Substitutions in a minibinder against an IclR family regulator domain

The starting design is a 63-residue minibinder, modelled with its first strand paired to a target strand and its first helix lying against a target helix. The target is an IclR family transcriptional regulator C-terminal domain-containing protein from Haloarculaceae. All structures and binding effects here come from computation, not from experiment.

Target sequence: MYIYQTRTERAVQTDSHIGTTVDLHATAVGKAYLAHLADDRRAALLDDLDLAELTDSTHTDREELEAELASIREQGFAFNDEERFVGMRAVGAPVLGPDDEVLAAISVSGPTTRMEGERYREEIPEQVTQTARIIGIRATYS

Starting design: MPRDDFYYISVLLSEDEKTFTFRRGETDEELERFLDRQEERIWEAIRKKGSIDELIKLVEEEE

A model of the two together, with the target as the first chain:
Amino acid sequence: MYIYQTRTERAVQTDSHIGTTVDLHATAVGKAYLAHLADDRRAALLDDLDLAELTDSTHTDREELEAELASIREQGFAFNDEERFVGMRAVGAPVLGPDDEVLAAISVSGPTTRMEGERYREEIPEQVTQTARIIGIRATYS
Amino acid sequence: MPRDDFYYISVLLSEDEKTFTFRRGETDEELERFLDRQEERIWEAIRKKGSIDELIKLVEEEE
């Protein structure tokens, strides 16, 4: 009886992006990943990316994107301000291993009404960055 | 795209450069609990040099 409630409540919606690089420039998870790749790997990926305009907010100029990636490296996390979907924001952070090798990236996204002010600018970035750091330590030393 | 009040969590693994997205959390507290629960599955997949498909299996075998 309660099994249906449990299965419904635990239903996971998955969105497995087939191994294309099309959305790396327009997602917080993608930008956090790109920003922390080794320089030659990042350049190779950017050479292959079509910087498609998904919204009016999407970065479609490679020089502008690379400047944003440099800022992301400096601060340690990425913002996404409606760059993939209007009305959606995200914060992403890299999962780093030994010698700052990027092992993964994670992000949190949600509607702009839930991600504004200090929630968007400070609280979620801290949570996401802290979680990413813990994952990197555990993946390396467990 | 759907405009619910949910938070979503995305994970990109360097092994195959693919992304998996969870639809989670209607409250800030649910988001925090979800991040705590999923971190183990994520670092386990990374440690095993797993693909996104392997992470999905770990999440679906939840317990």

Binder Y8, S10, L12 and S14 form backbone hydrogen bonds with target S109, S107, A105 and L103, respectively. Each mutant is built on and compared with the parent sequence, the best design so far. Residues belong to the binder unless assigned to the target.

1. What does Y7V do? Loop residue Y7 packs against target V108, R114 and M115 and hydrogen-bonds to target R119. Prediction: The modelled interface deteriorates, and the starting design remains the parent sequence. The pose shifts, and valine only grazes the site, probably because it has neither the ring's reach nor its hydroxyl.

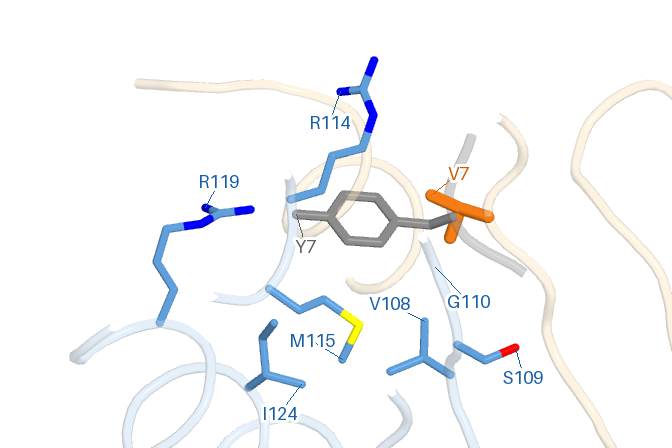
Y7V beside target V108, R114, M115 and R119, with the old side chain gray, the new one orange and target residues blue. Only one of the repeated predictions is pictured each time, with dashes for its possible hydrogen bonds; the text follows the consensus of the predictions, so the two can differ.

2. How does M1H+F20Y fare? M1 has no lasting target contact, while F20, on the second strand, brushes target V12 and T14. Prediction: Computed binding goes down, and both substitutions are dropped. H1 stays unengaged and Y20 packs against target I18 and G19. Elsewhere, I46 and R47 lose packing on target A139 and S142, which may outweigh that gain.

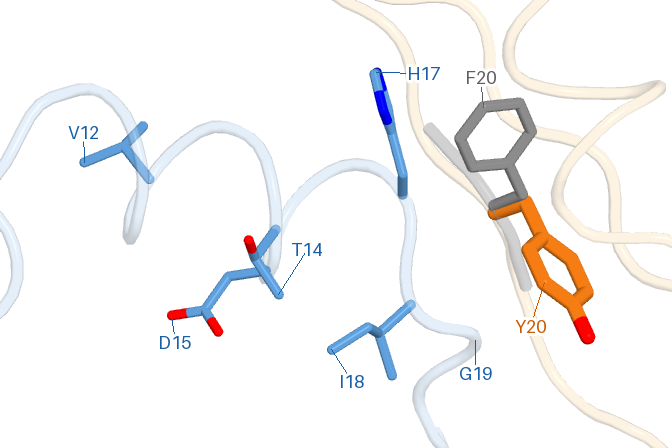
F20Y with target V12, T14, I18 and G19.

3. What follows from Y7Q+E39V? Y7 lies against target V108, R114 and M115, and helix residue E39 against target I134 and I135. Prediction: The modelled interface deteriorates sharply, so the parent sequence stands. The mutant cannot be placed reliably on the target. Disturbing two contact patches at once may be responsible, but their shares cannot be separated.

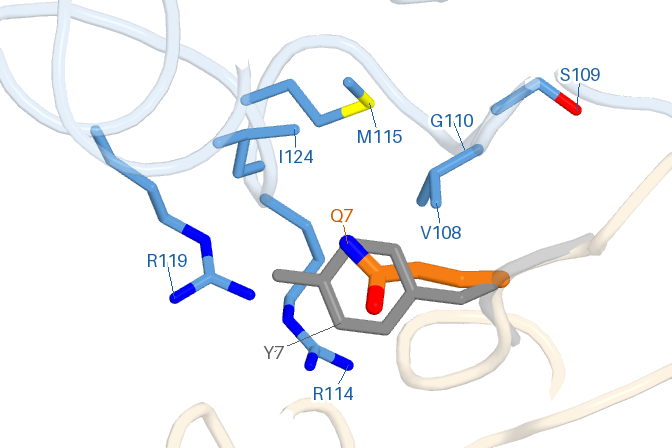
Y7Q with target V108, R114, M115 and R119.

4. What about I9M+T19S? On the first strand, I9 packs against target V108; on the second, T19 skims target D15, S16 and V29. Prediction: Computed binding goes up, and this mutant becomes the parent sequence. In a shifted pose, M9 packs against target I106 and S19 just reaches target T21. Y7 adds a hydrogen bond to the backbone of target R114, although D28 loses its salt bridge to that arginine. Flexible methionine may let the strand settle better, but neither substitution is tested alone.

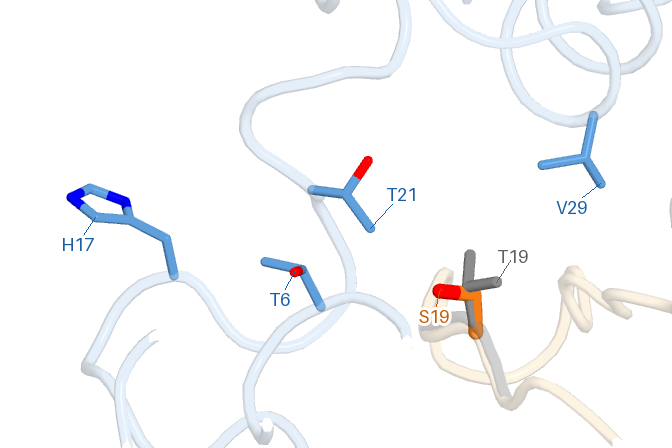
T19S with target T6, H17, T21 and V29.

5. What is the effect of Y8H+W43A? Y8 pairs with the backbone of target S109 and rests on target M88. In the helix, W43 covers target I135, R138, A139 and S142. Prediction: The modelled interface improves, and both substitutions join the parent sequence. H8 keeps the backbone pairing, and A43 still packs against target R138 and A139. The pose shifts, with E39 and E40 forming salt bridges to target R138 and R47 bonding to its backbone. Removing the bulky indole may let the helix engage this arginine, though H8 could also contribute.

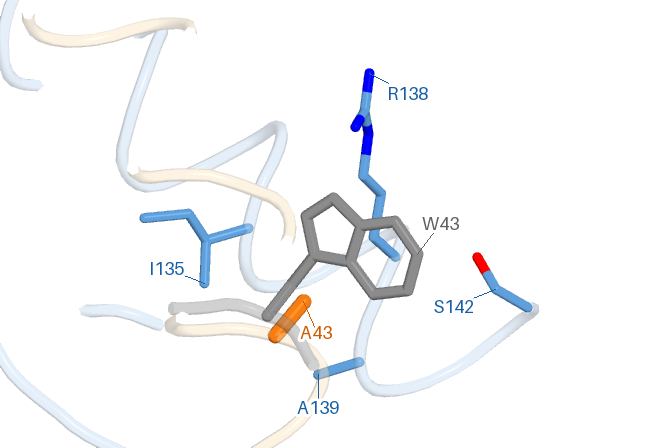
W43A with target I135, R138, A139 and S142.

6. How does M1I+R47T compare? M1 has no regular partner, whereas helix residue R47 hydrogen-bonds to the backbone of target R138 and packs against target A139. Prediction: Down goes computed binding, and neither substitution is kept. I1 finds target F85, but T47 hardly reaches the target, and the salt bridge from E40 to target R138 disappears. Threonine may be too short to replace arginine here.

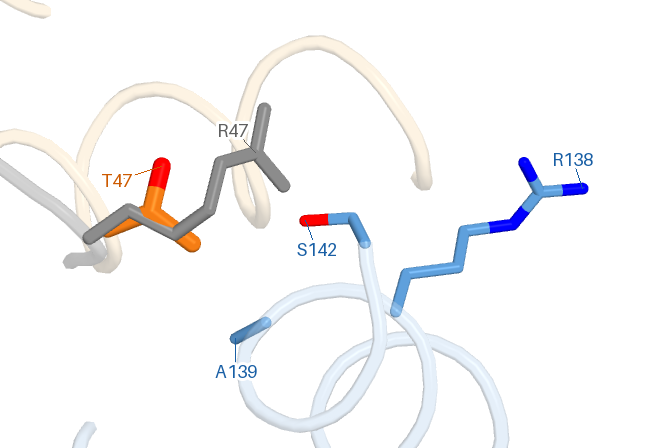
R47T with target R138, A139 and S142.

7. What happens with L12Y? Strand residue L12 packs against target Y33 and pairs with the backbone of target A105. Prediction: The modelled interface deteriorates markedly, and leucine stays. Y12 keeps both interactions and also reaches target V22 and L24, but E17 loses its hold on target Y33 and L45. The larger ring probably crowds out this neighbour.

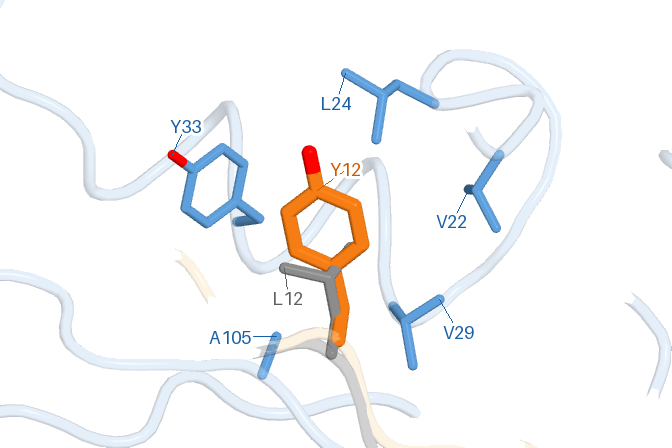
L12Y with target V22, L24, Y33 and A105.

8. Where does M1F+Y7N lead? M1 lacks a stable contact. Y7 now packs against target V108, R114, M115 and I124 and hydrogen-bonds to target R119 and the backbone of target R114. Prediction: Computed binding goes down steeply, leaving the parent sequence unchanged. F1 lands on target M88, while N7 makes only glancing contacts. The pose shifts, and S14 loses its pairing with target L103. A small amide probably cannot fill the tyrosine's site, though F1 may share responsibility.

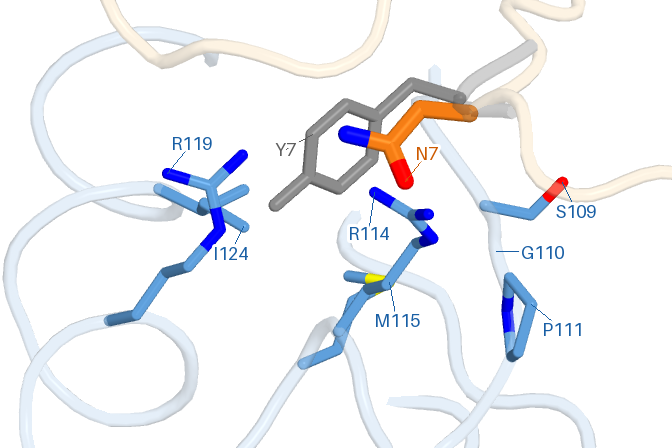
Y7N with target S109, R114, M115 and R119.

9. What does Y7R+R23W bring? Y7 sits between hydrophobic residues and arginines of the target, and loop residue R23 brushes target D15. Prediction: There is a large deterioration in the modelled interface, and the mutant is set aside. In the shifted pose, W23 has no lasting contact, and R7 packs against target S109 with its positive charge near target R119. Repulsion and lost aromatic packing are plausible causes.

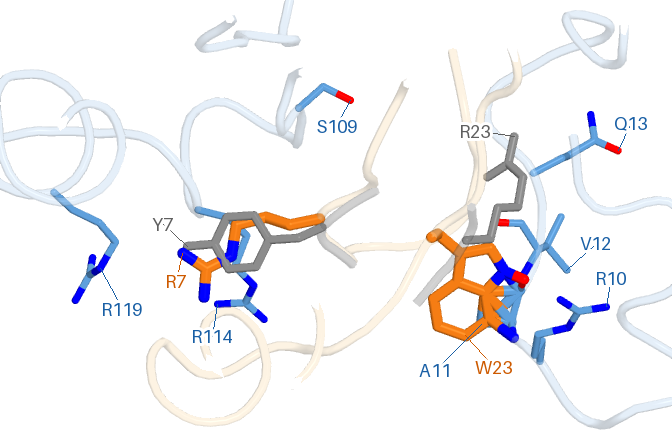
Y7R+R23W with target Q13, S109, R114 and R119.

10. What comes of E26R? Loop residue E26 has no persistent target contact in the parent sequence. Prediction: Computed binding goes up, and E26R is carried forward. R26 has no persistent contact either. Elsewhere, R3 packs against target F85 and H8 gains a hydrogen bond to target S109, while some other packing is lost. The effect may be indirect, as the contacts give no clear explanation.

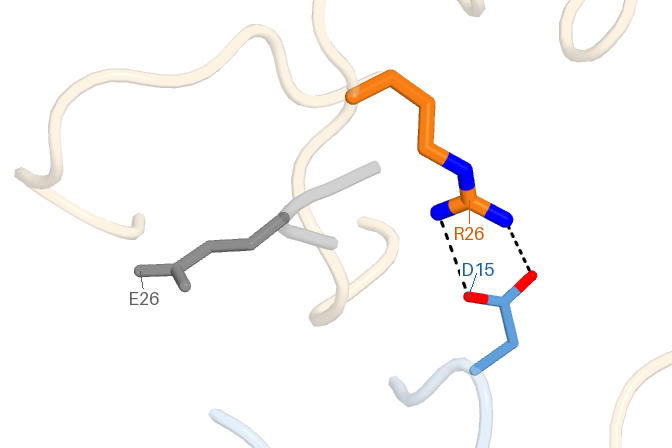
E26R with target D15, the old binder laid onto the new pose.

11. How does S14A+F20T perform? Loop residue S14 packs against target Y33 and L103 and bonds to the latter's backbone through both its backbone and its hydroxyl. F20 has no regular target contact. Prediction: The modelled interface deteriorates, so the parent sequence is retained. A14 keeps the packing and backbone pairing, T20 grazes target T14, and the pose shifts. The missing hydroxyl bond may matter, but so may the loss of F20.

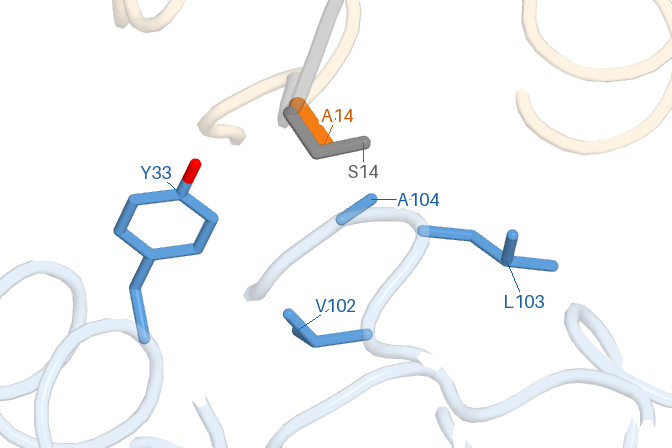
S14A with target Y33, V102, L103 and A104.

12. What results from R23Y+R47W? R23 has no stable target partner, while R47 bonds to the backbone of target R138 and packs against target A139 and S142. Prediction: Computed binding goes down substantially, and both arginines stay. Y23 remains unengaged, and W47 only skims target A139. As with threonine, losing arginine's flexible reach and hydrogen bond is a likely factor, though position 47 is never changed alone.

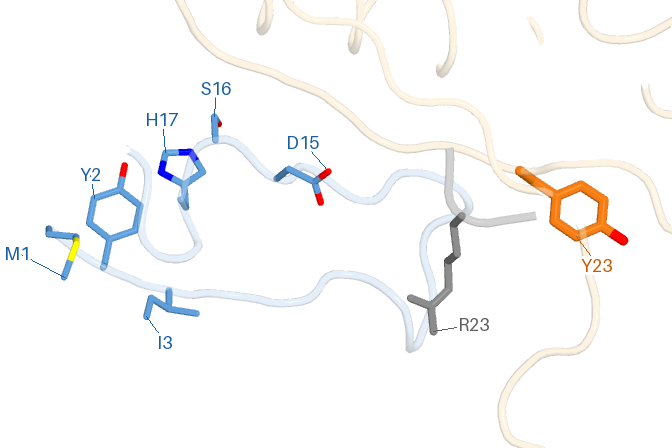
R23Y with target D15, S16 and H17.

13. What does Y7E+E17F change? Y7 packs beside and bonds to target R114 and R119. On the second strand, E17 hydrogen-bonds to target Y33, packs against target Y33 and L45, and forms a salt bridge with target R41. Prediction: The modelled interface deteriorates greatly, and the mutant is discarded. E7 forms salt bridges with target R114 and R119 but keeps only its packing on target V108. F17 contacts target V22, L24 and L45, giving up target Y33 and R41. The new charge pairs apparently cannot offset the losses at both sites.

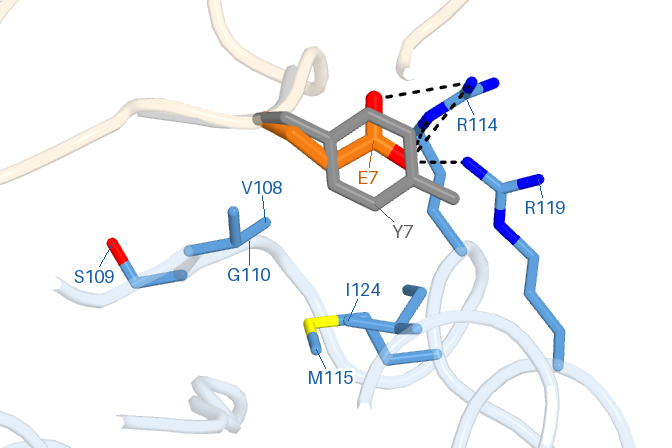
Y7E with target V108, R114, M115 and R119.

14. And V11L+F22M? Strand residue V11 lightly contacts target V29, A105 and I106, and loop residue F22 has no lasting target contact. Prediction: Computed binding goes down a long way, and neither substitution is adopted. L11 still makes only light contact and M22 none that lasts, so the contacts leave the result unexplained. The binder's own packing may be disturbed.

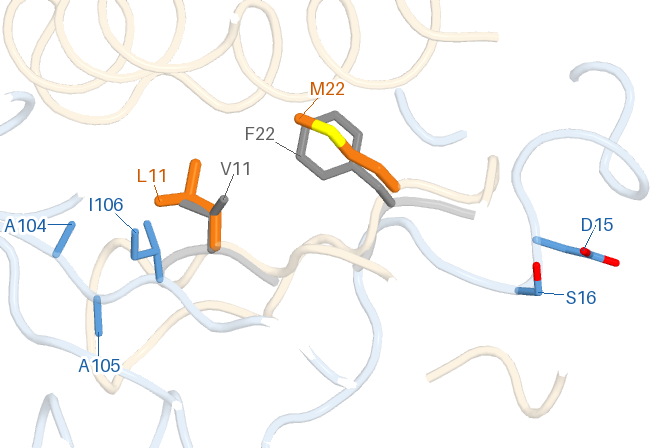
V11L+F22M with target D15, S16, A104, A105 and I106.

15. What is the outcome of I42D? Helix residue I42 packs against target I135. Prediction: The modelled interface deteriorates severely, and isoleucine is kept. D42 still touches target I135, but L35 loses target V108 and D28 loses its salt bridge to target R114. A carboxylate against this hydrophobic surface probably pays a desolvation cost and unsettles the helix.

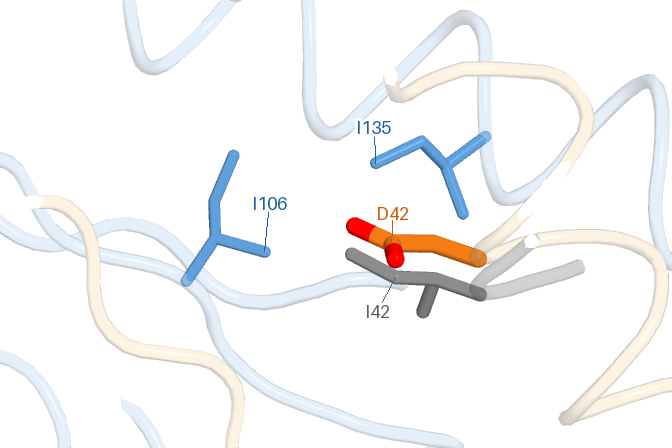
I42D with target I106 and I135.

16. How does F20Q turn out? F20, on the second strand, has no persistent contact with the target. Prediction: Computed binding goes down drastically, and the parent sequence holds. No dependable pose emerges, and no lost F20 contact accounts for that. Phenylalanine may support the binder's fold, which would also fit the setbacks in the mutants carrying tyrosine or threonine here.

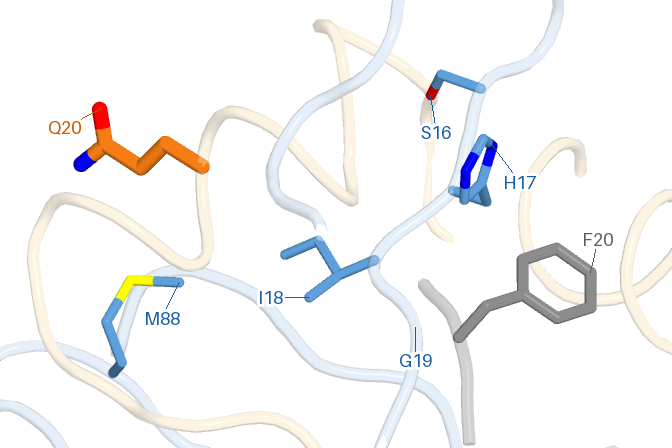
F20Q laid onto the earlier design's pose, with target S16, H17, I18, G19 and M88.

17. What does I56M do? I56 lies in the second helix, without a stable target contact. Prediction: Computed binding is essentially unchanged, and the parent sequence stays. M56 is equally unengaged, although R3 gains a hydrogen bond to the backbone of target V86. This hydrophobic exchange outside the interface appears to be tolerated.

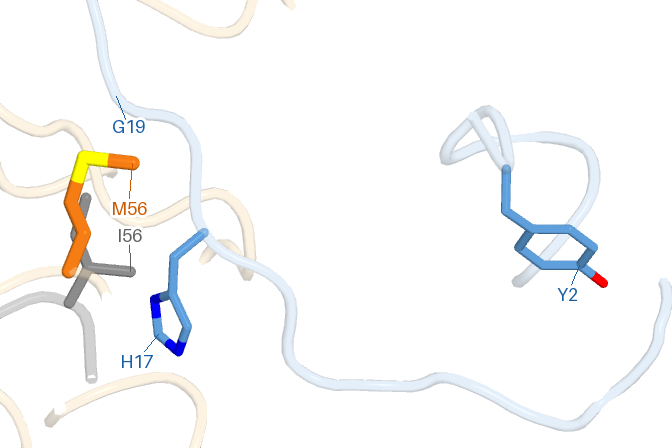
I56M with target Y2, H17 and G19.

The best design is mutant 10, carrying Y8H+I9M+T19S+E26R+W43A. Its interface is modelled with confidence, and its computed binding is far above that of the starting design.

Final design: MPRDDFYHMSVLLSEDEKSFTFRRGRTDEELERFLDRQEERIAEAIRKKGSIDELIKLVEEEE

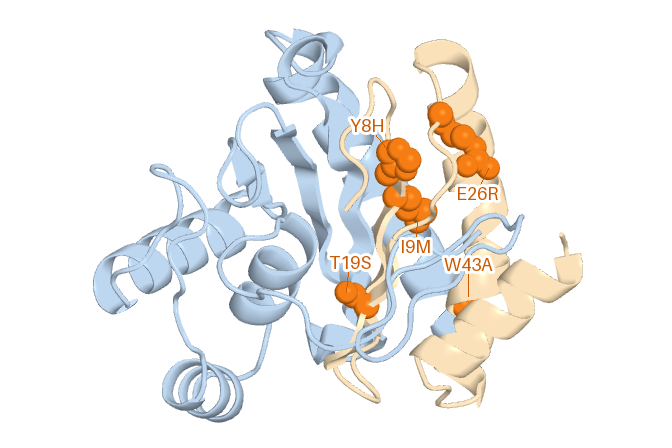
The final complex, target pale blue and binder pale orange, with side chains that differ from the start as orange spheres.

The predictions favor a binder that pairs its strand with target L103 to S109 and secures both ends. At one end, tyrosine at position 7 combines packing on target V108, M115 and I124 with hydrogen bonds to target R114 and R119; every mutant replacing it fares worse. At the other, the favored arrangement has leucine at 12 against target Y33, serine at 14 bonding to target L103, and glutamate at 17 engaging target Y33 and R41.

Along the helix, the predictions favor hydrophobic I42 against target I135, a small residue at 43, glutamates at 39 and 40 beside target R138, and arginine at 47. M9, S19, H8 and A43 are supported only in the pairs in which they arrive, whereas R26 helps on its own for unclear reasons. The models argue against a bulky ring at 12, a negative charge at 42 and a positive one at 7. They also caution against replacing F20, and possibly V11 or F22, merely because these make little contact with the target.